# Designing a minibinder for a YlbF family regulator

The target is a YlbF family regulator from Bacillota.

Target sequence: MTSEEIIKMAFELGNAVAQSEEIEGLKASQARVSQDHIAYDLIMSYQDAKSKMENKLQDGLSLGQAEQANLKNLEQELKSNSIINELMAAQEKFDNLMQAVYFAMNQALSGGCSSGCDSCGGSCNM

Starting binder: SFLLFYLTHAFPNAPEATLVIIILFYMLDPEKGRRLMKEVQKLIKEKGKPTEDDFVRAVLKVSQ

A model of the two together, with the target as the first chain:
């Protein structure tokens, strides 16, 4: 199979995940958050701060104390919001599905050496 | 942990399957996930409504 054909099959898997019960639960929770102005703004602020942190760490920079304090404050506000807590629970279910998908793909990729990774030495580290 | 929520609001013109692939890349290597997200953003800015083949090519580019 060509790389393009393999990636097209990955999009078929992505479409199946997009139709999962986990995604439906997420969509319901996201709709409630989107209708709550406080919850929506809080999540968008948190994700923006997290993205900026990831970009800085990728560039070899460290976070300043003000940036760390801002993230901590946003996390505390997230934990106190009941609509966001519902979204977090739905997100955890989706994360569990994605971890299972990721693990299944890694097992299949390692299958070229064996059913597990133990006989190929080191090849399972990725 | 709110990555899918953010992606759906940041990339409303991207198919959900593309967003799932971005998440899989993040799980494999956060740098590849970030690069794929930037490529998807660029593609949408250039074409408005890219085809699935356009997204497949973007994934190929990042994977190499």
């Amino acid at each position: 199979m060509t790389s393009e054909e393999i990636i097209k099959m990955a999009f078929e898997l992505g479409n199946a995940v997009a139709q999962s019960e986990e995604i439906e639960g997420l969509k319901a929770s996201q709709a409630r958050v989107s209708q709550d102005h406080i919850a929506y703004d809080l999540i968008m602020s948190y994700q923006d701060a997290k993205s900026k942190m990831e970009n800085k760490l990728q560039d070899g920079l460290s976070l300043g104390q003000a940036e760390q304090a801002n993230l901590k404050n946003l996390e505390q506000e997230l934990k106190s919001n009941s609509i966001i807590n519902e979204l977090m629970a739905a997100q955890e279910k989706f994360d569990n599905l994605m971890q299972a998908v990721y693990f299944a793909m890694n097992q299949a990729l390692s299958g070229g050496c064996s059913s597990g990774c133990d006989s190929c030495g080191g090849s399972c580290n990725m | 942990s709110f990555l899918l929520f953010y992606l759906t609001h940041a990339f409303p013109n991207a198919p959900e399957a593309t967003l799932v692939i971005i998440i899989l890349f993040y799980m494999l290597d956060p740098e590849k996930g970030r690069r794929l997200m930037k490529e998807v953003q660029k593609l949408i800015k250039e074409k408005g409504k890219p085809t699935e083949d356009d997204f497949v090519r973007a994934v190929l580019k990042v994977s190499q």

All structures and outcomes here are computed predictions, plausible but never checked by measurement.

## The two ends of the binder

What happens when the starting binder, our first baseline, takes the edits Phe2Ile, Ala17Ile, Glu52Leu and Ser63Asn?

Result: The candidate ranks far worse and cannot be placed reliably. Binder Phe2 normally nestles among target Ile43, Tyr46, Leu87 and their neighbours. Isoleucine may fill that hydrophobic patch poorly, though any of the edits could contribute.

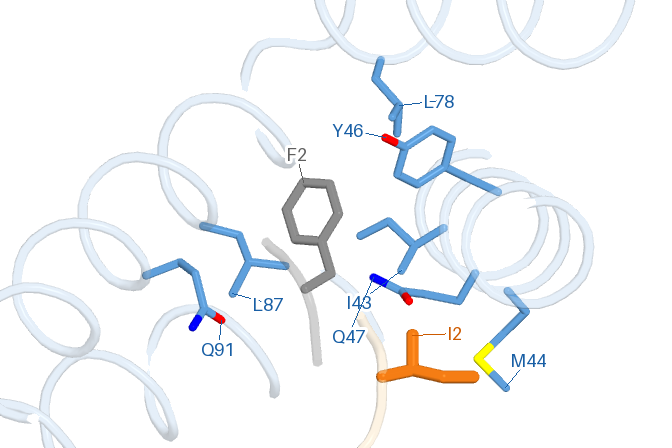
Phe2Ile, overlaid on the baseline pose near target Ile43, Tyr46 and Leu87, with the old side chain gray, the new one orange and target residues blue. Only one of the repeated predictions is pictured each time, with dashes for its possible hydrogen bonds; a bond that most other predictions lack is treated as absent in the text.

How do the milder edits Thr18Ser and Leu60Met fare?

Result: They rank worse, leaving the binding position uncertain. Binder Thr18 only grazes target Phe11, while Leu60 rests against target Ser3, Glu4 and Ile7, a fit that flexible methionine may not reproduce.

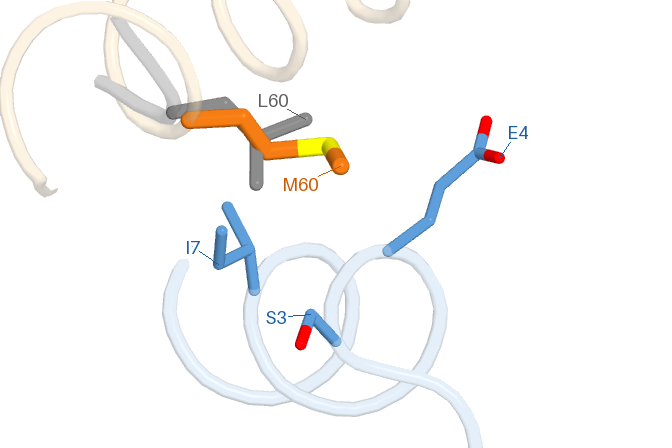
Leu60Met beside target Ser3, Glu4 and Ile7.

What follows from Leu4Phe with Leu28Val?

Result: This candidate comes out far ahead in the prediction and becomes the baseline. Binder residue 4 trades target Phe94 for Ile23 and Gln30 while keeping Leu26, and binder Phe5 gains a backbone hydrogen bond to target Gln30. Residue 28 still meets target Tyr102, so the broad new ring is the likelier cause, though it is not tested alone.

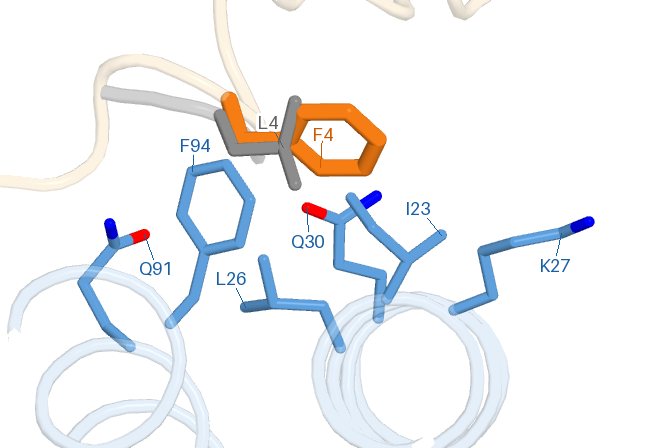
Leu4Phe among target Ile23, Leu26, Gln30 and Phe94.

## Helices 2 and 4 and the N-terminal segment

Where do Ser1Glu, Phe2Tyr, Glu16Asp and Ala17Gln leave the design?

Result: It ranks far worse. Binder Tyr2 adds target Ile43, Gln17 reaches target Phe11, and Asp16 keeps the salt bridge to target Lys27. However, the shorter aspartate loses its packing there, and binder Phe5 loses its hydrogen bond, losses that may outweigh the additions.

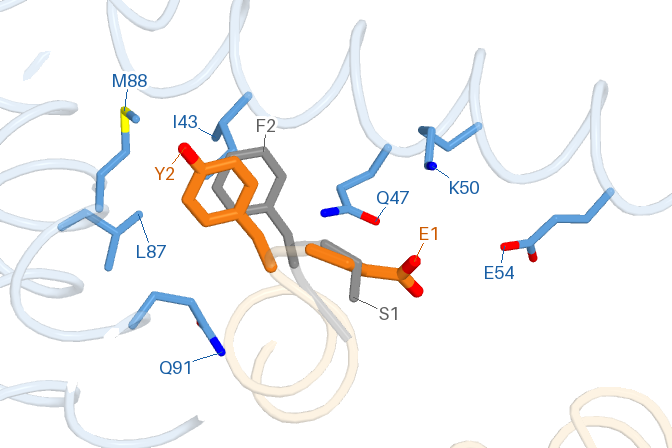
Phe2Tyr and Ser1Glu near target Ile43, Leu87, Met88 and Gln91.

What is the effect of Val20Ala with Phe55Tyr?

Result: The pair is predicted to destabilize the complex. Binder Ala20 keeps target Val17 but no longer reaches Gly14 or Met98, while residue 55 stays on target Phe11. The lost packing plausibly outweighs gains elsewhere, including a hydrogen bond from binder His9 to target Tyr40.

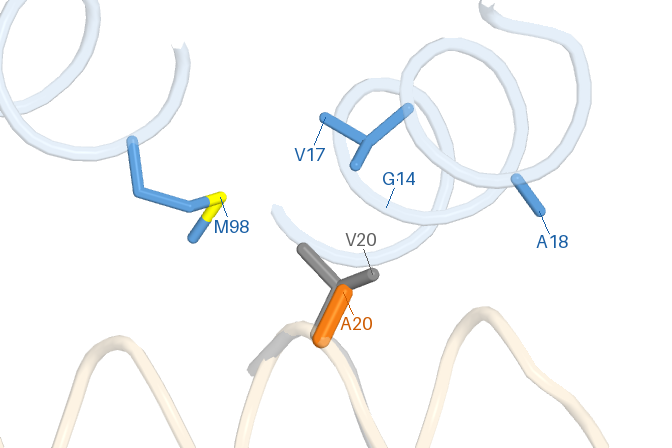
Val20Ala facing target Gly14, Val17 and Met98.

How does helix 4 respond to the larger side chains of Val59Ile and Leu60Trp?

Result: The candidate falls far behind in the prediction. Both residues keep target Ile7, but position 60 loses target Glu4, and binder positions 55 and 59 lose target Phe11. The added bulk may shift the helix out of place.

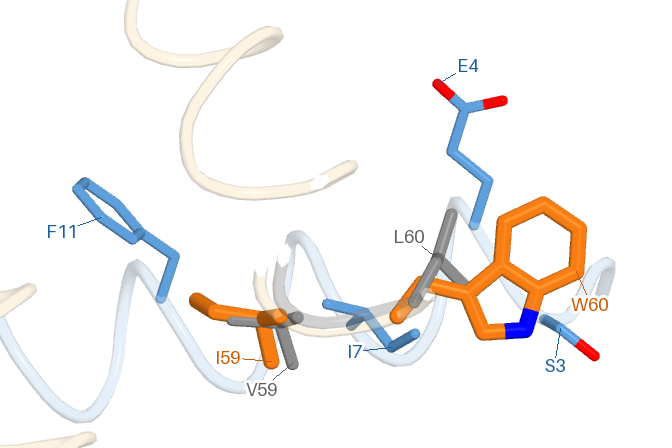
Leu60Trp and Val59Ile near target Ser3, Glu4, Ile7 and Phe11.

What about Phe4Asn, Leu24Trp, Glu52Tyr and Val59Asp together?

Result: They rank far worse, with no dependable model of the complex. Binder Phe4 normally covers target Ile23 and Leu26, and Val59 covers target Ile7 and Phe11. Polar replacements probably suit these greasy surfaces poorly.

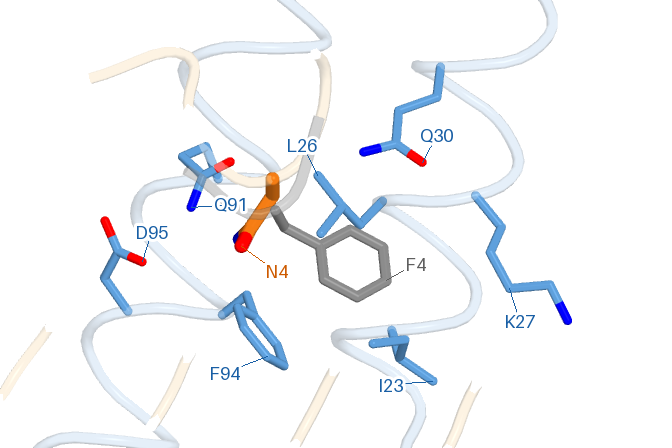
Phe4Asn beside target Ile23, Leu26 and Gln30.

How do Ser1Pro, Thr8Ile, Pro12Gly and Val28Arg compare with the baseline?

Result: They are predicted to destabilize the complex greatly. Isoleucine lacks the hydroxyl of binder Thr8, and the hydrogen bond to target Gln30 disappears. Binder Phe4 and Phe5 also lose their packing and hydrogen bond, respectively, to that glutamine. This disruption may matter more than residue 28, which stays on target Tyr102.

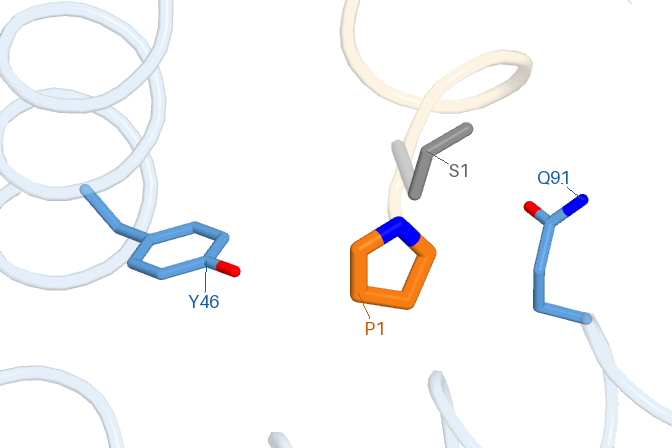
Ser1Pro near target Tyr46 and Gln91.

What comes of Ala17Gly, Ile23Gly, Asp53Glu and Phe55Leu?

Result: The candidate ranks far worse, and its placement is unresolved. Glycines may loosen helix 2, and they remove side chains that meet target Gly14 and Asn15 (from position 17) and target Phe94 and Met98 (from position 23).

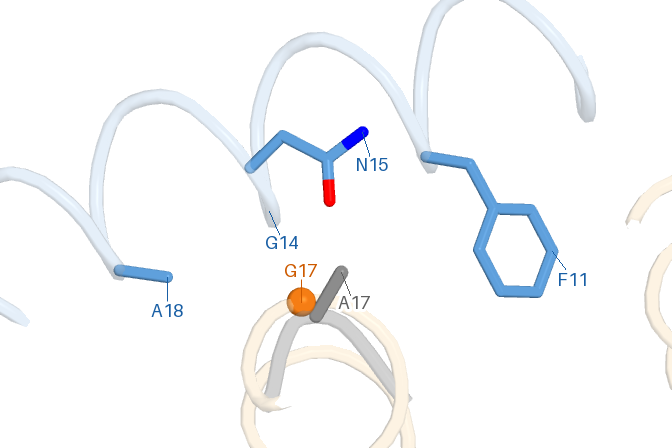
Ala17Gly opposite target Gly14, Asn15 and Ala18.

Does pairing Ala17Ser with Leu24Phe change the ranking?

Result: The candidate comes out about level, so the baseline stays. Binder Phe24 extends beyond target Met98 to Tyr102 and Met105, while Ser17 loses target Gly14. A gain and a loss may be cancelling.

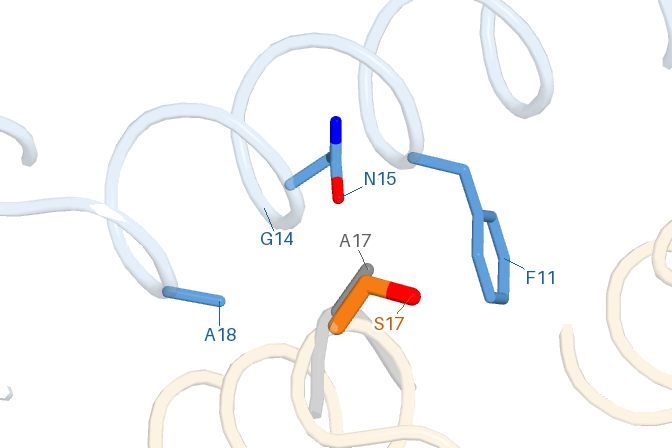
Ala17Ser near target Phe11, Gly14 and Asn15.

How does the binder take Phe2His, Phe5Gln, Met27Thr and Val56Tyr?

Result: It lands far behind in the prediction, without a trustworthy pose. More polar residues replace binder side chains that cover target Leu87, Val33 and Met98. Tyrosine may also be too large for the space binder Val56 occupies beside target Ile7, Lys8 and Phe11.

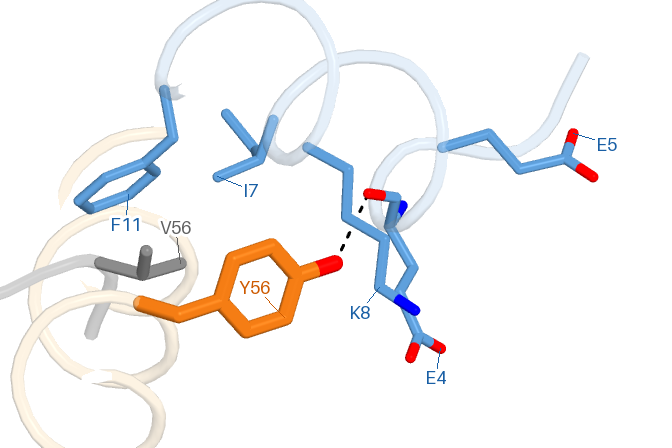
Val56Tyr beside target Ile7, Lys8 and Phe11.

What if Leu24Phe comes with Phe4Met?

Result: This pair ranks worse. Binder Phe24 adds target Val101 and Tyr102, but Met4 keeps only target Leu26, and the hydrogen bond from binder Phe5 is lost. Since Phe24 is tolerated alongside Ser17, the missing ring at position 4 is the likelier cost.

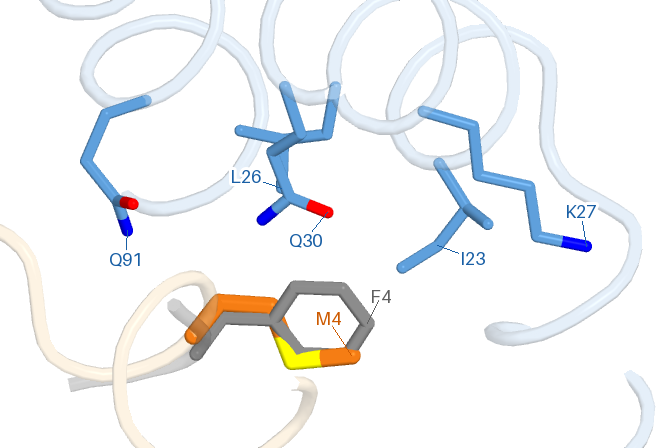
Phe4Met among target Ile23, Leu26 and Gln30.

Where does a candidate with Val20Ile, Leu24Gln, Phe55Val and Leu60Trp rank?

Result: It ranks far worse and has no reliable docking position. Isoleucine may crowd the close approach to target Gly14, glutamine brings a polar group toward target Met98, and valine removes a ring from beside target Phe11. These effects cannot be separated.

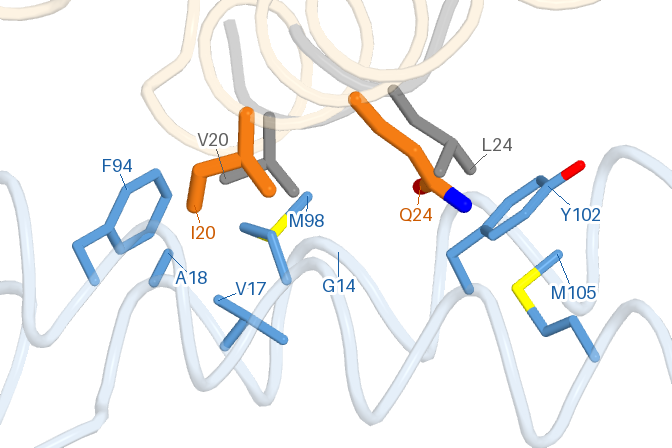
Val20Ile and Leu24Gln near target Gly14, Val17, Met98 and Tyr102.

What do Lys49Glu and Phe55Tyr do together?

Result: They are predicted to stabilize the complex, and both enter the baseline. Binder residue 49 makes no lasting target contact, Tyr55 meets target Phe11 as phenylalanine does, and binder Glu52 slips off that ring. The contacts do not explain the gain.

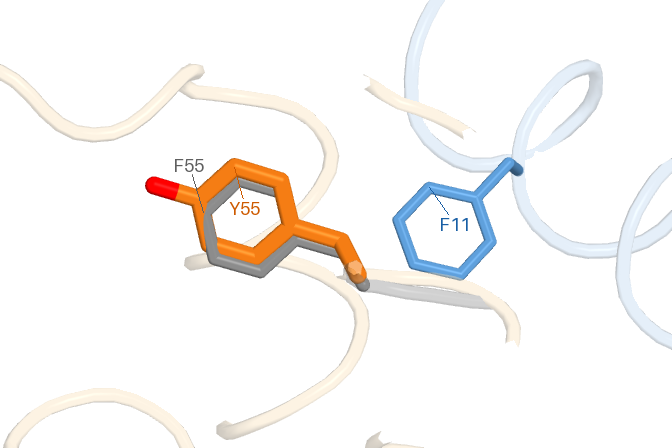
Phe55Tyr beside target Phe11.

## Helix 1 and the patch around target Met98

How do Phe5Tyr and Thr8Asp fare in helix 1?

Result: They come out behind in the prediction. Binder Tyr5 picks up target Leu87 but loses Tyr40 and the backbone hydrogen bond to Gln30, while binder residue 8 only brushes that glutamine either way. The added hydroxyl may force the ring to sit differently.

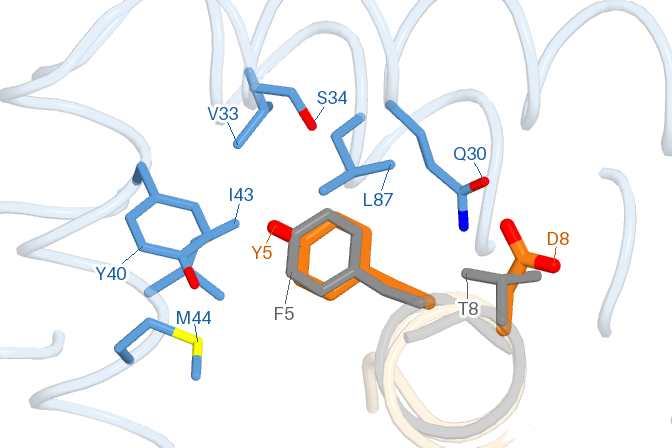
Phe5Tyr and Thr8Asp near target Gln30, Val33, Tyr40 and Leu87.

What happens with Leu24Val and Tyr55Glu?

Result: The candidate ranks far worse. Binder Leu24 reaches target Met98 and Met105, whereas the shorter valine only skims Met98. Binder Glu55 still meets target Phe11, but a charged group is probably a poor partner for that ring.

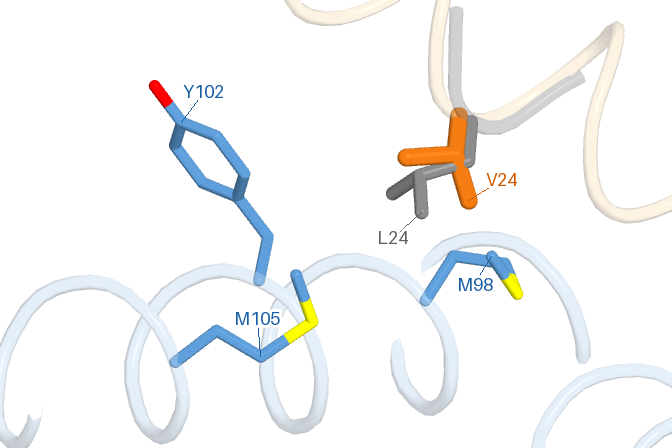
Leu24Val facing target Met98, Tyr102 and Met105.

Which way do Ser1Pro and Phe5Lys move the ranking?

Result: They put the candidate far behind in the prediction. Binder Lys5 still lies against target Gln30 but gives up the hydrogen bond and the packing with target Val33, Tyr40 and Ile43. A slender, charged chain seems unable to replace the ring.

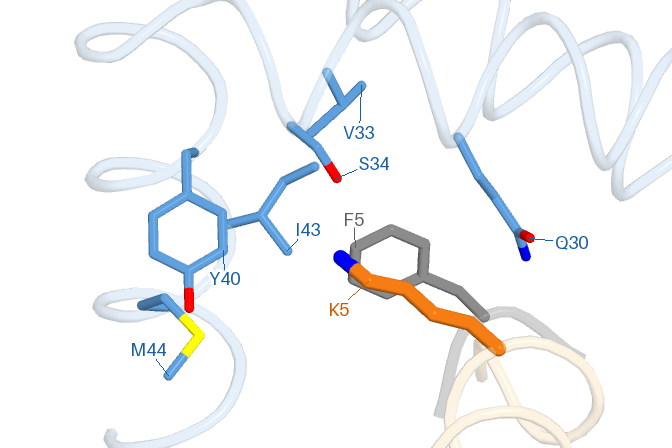
Phe5Lys among target Gln30, Val33, Tyr40 and Ile43.

What is the combined effect of Leu3His, Leu24Phe, Phe25Val and Tyr26Ala?

Result: The candidate ranks better and becomes the baseline. Binder His3 and Phe4 gain backbone hydrogen bonds to target Gln91, and binder Phe2 adds target Ile43 and Ile84. Phe24 keeps target Met98 and trades Met105 for Tyr102, while binder positions 25 and 26 stay off the interface. The N-terminal segment may sit more snugly, but no single edit can take the credit.

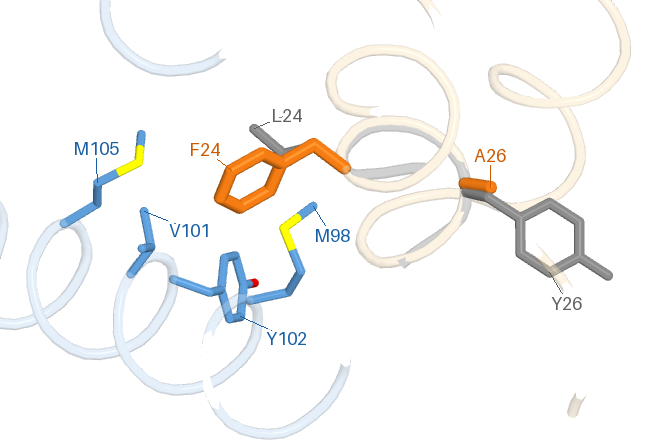
Leu24Phe and Tyr26Ala, shown with target Met98, Val101, Tyr102 and Met105.

How does this baseline respond to Phe5Lys with Ile23Gln?

Result: The edits are predicted to destabilize the complex greatly. Binder Lys5 makes only glancing contacts, Gln23 moves from target Phe94 to Met98, and binder Phe2 loses target Ile43, Tyr46 and Ile84. Losing the ring at position 5 may unsettle its neighbours too.

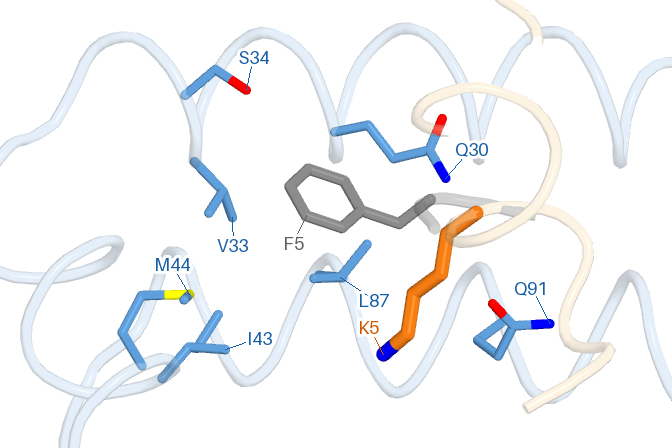
Phe5Lys near target Gln30, Ile43, Leu87 and Gln91.

## The whole interface

The best design carries Leu3His, Leu4Phe, Leu24Phe, Phe25Val, Tyr26Ala, Leu28Val, Lys49Glu and Phe55Tyr. It ranks far better than the start, and its interface is predicted with confidence.

Final binder: SFHFFYLTHAFPNAPEATLVIIIFVAMVDPEKGRRLMKEVQKLIKEKGEPTEDDYVRAVLKVSQ

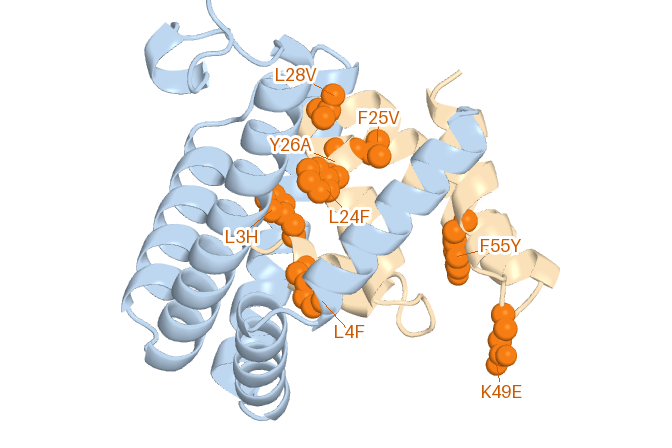
The final complex, with the target pale blue, the binder pale orange and side chains that differ from the start as orange spheres.

The predictions favor phenylalanines at binder positions 2, 4 and 5. Position 2 covers target Tyr46, Leu87 and Met88, position 4 covers target Ile23 and Leu26, and position 5 covers target Val33, Tyr40 and Ile43. Hydrogen bonds to target Gln30 and Gln91 accompany this packing.

Along helix 2, they favor a small Ala17 and a branched Val20 opposite target Gly14, a hydrophobic Ile23 on target Phe94, and leucine or phenylalanine at position 24 on target Met98. In helix 4, an aromatic residue at 55, valines at 56 and 59, and Leu60 cover target Ile7 and Phe11. Binder Glu16 and Asp53 supply salt bridges to target Lys27 and Lys8.

Because every candidate combines edits, these preferences are inferences. They argue against polar or charged replacements at the hydrophobic anchors, glycines or shortened side chains on the contact face of helix 2, and extra bulk at positions 56, 59 and 60.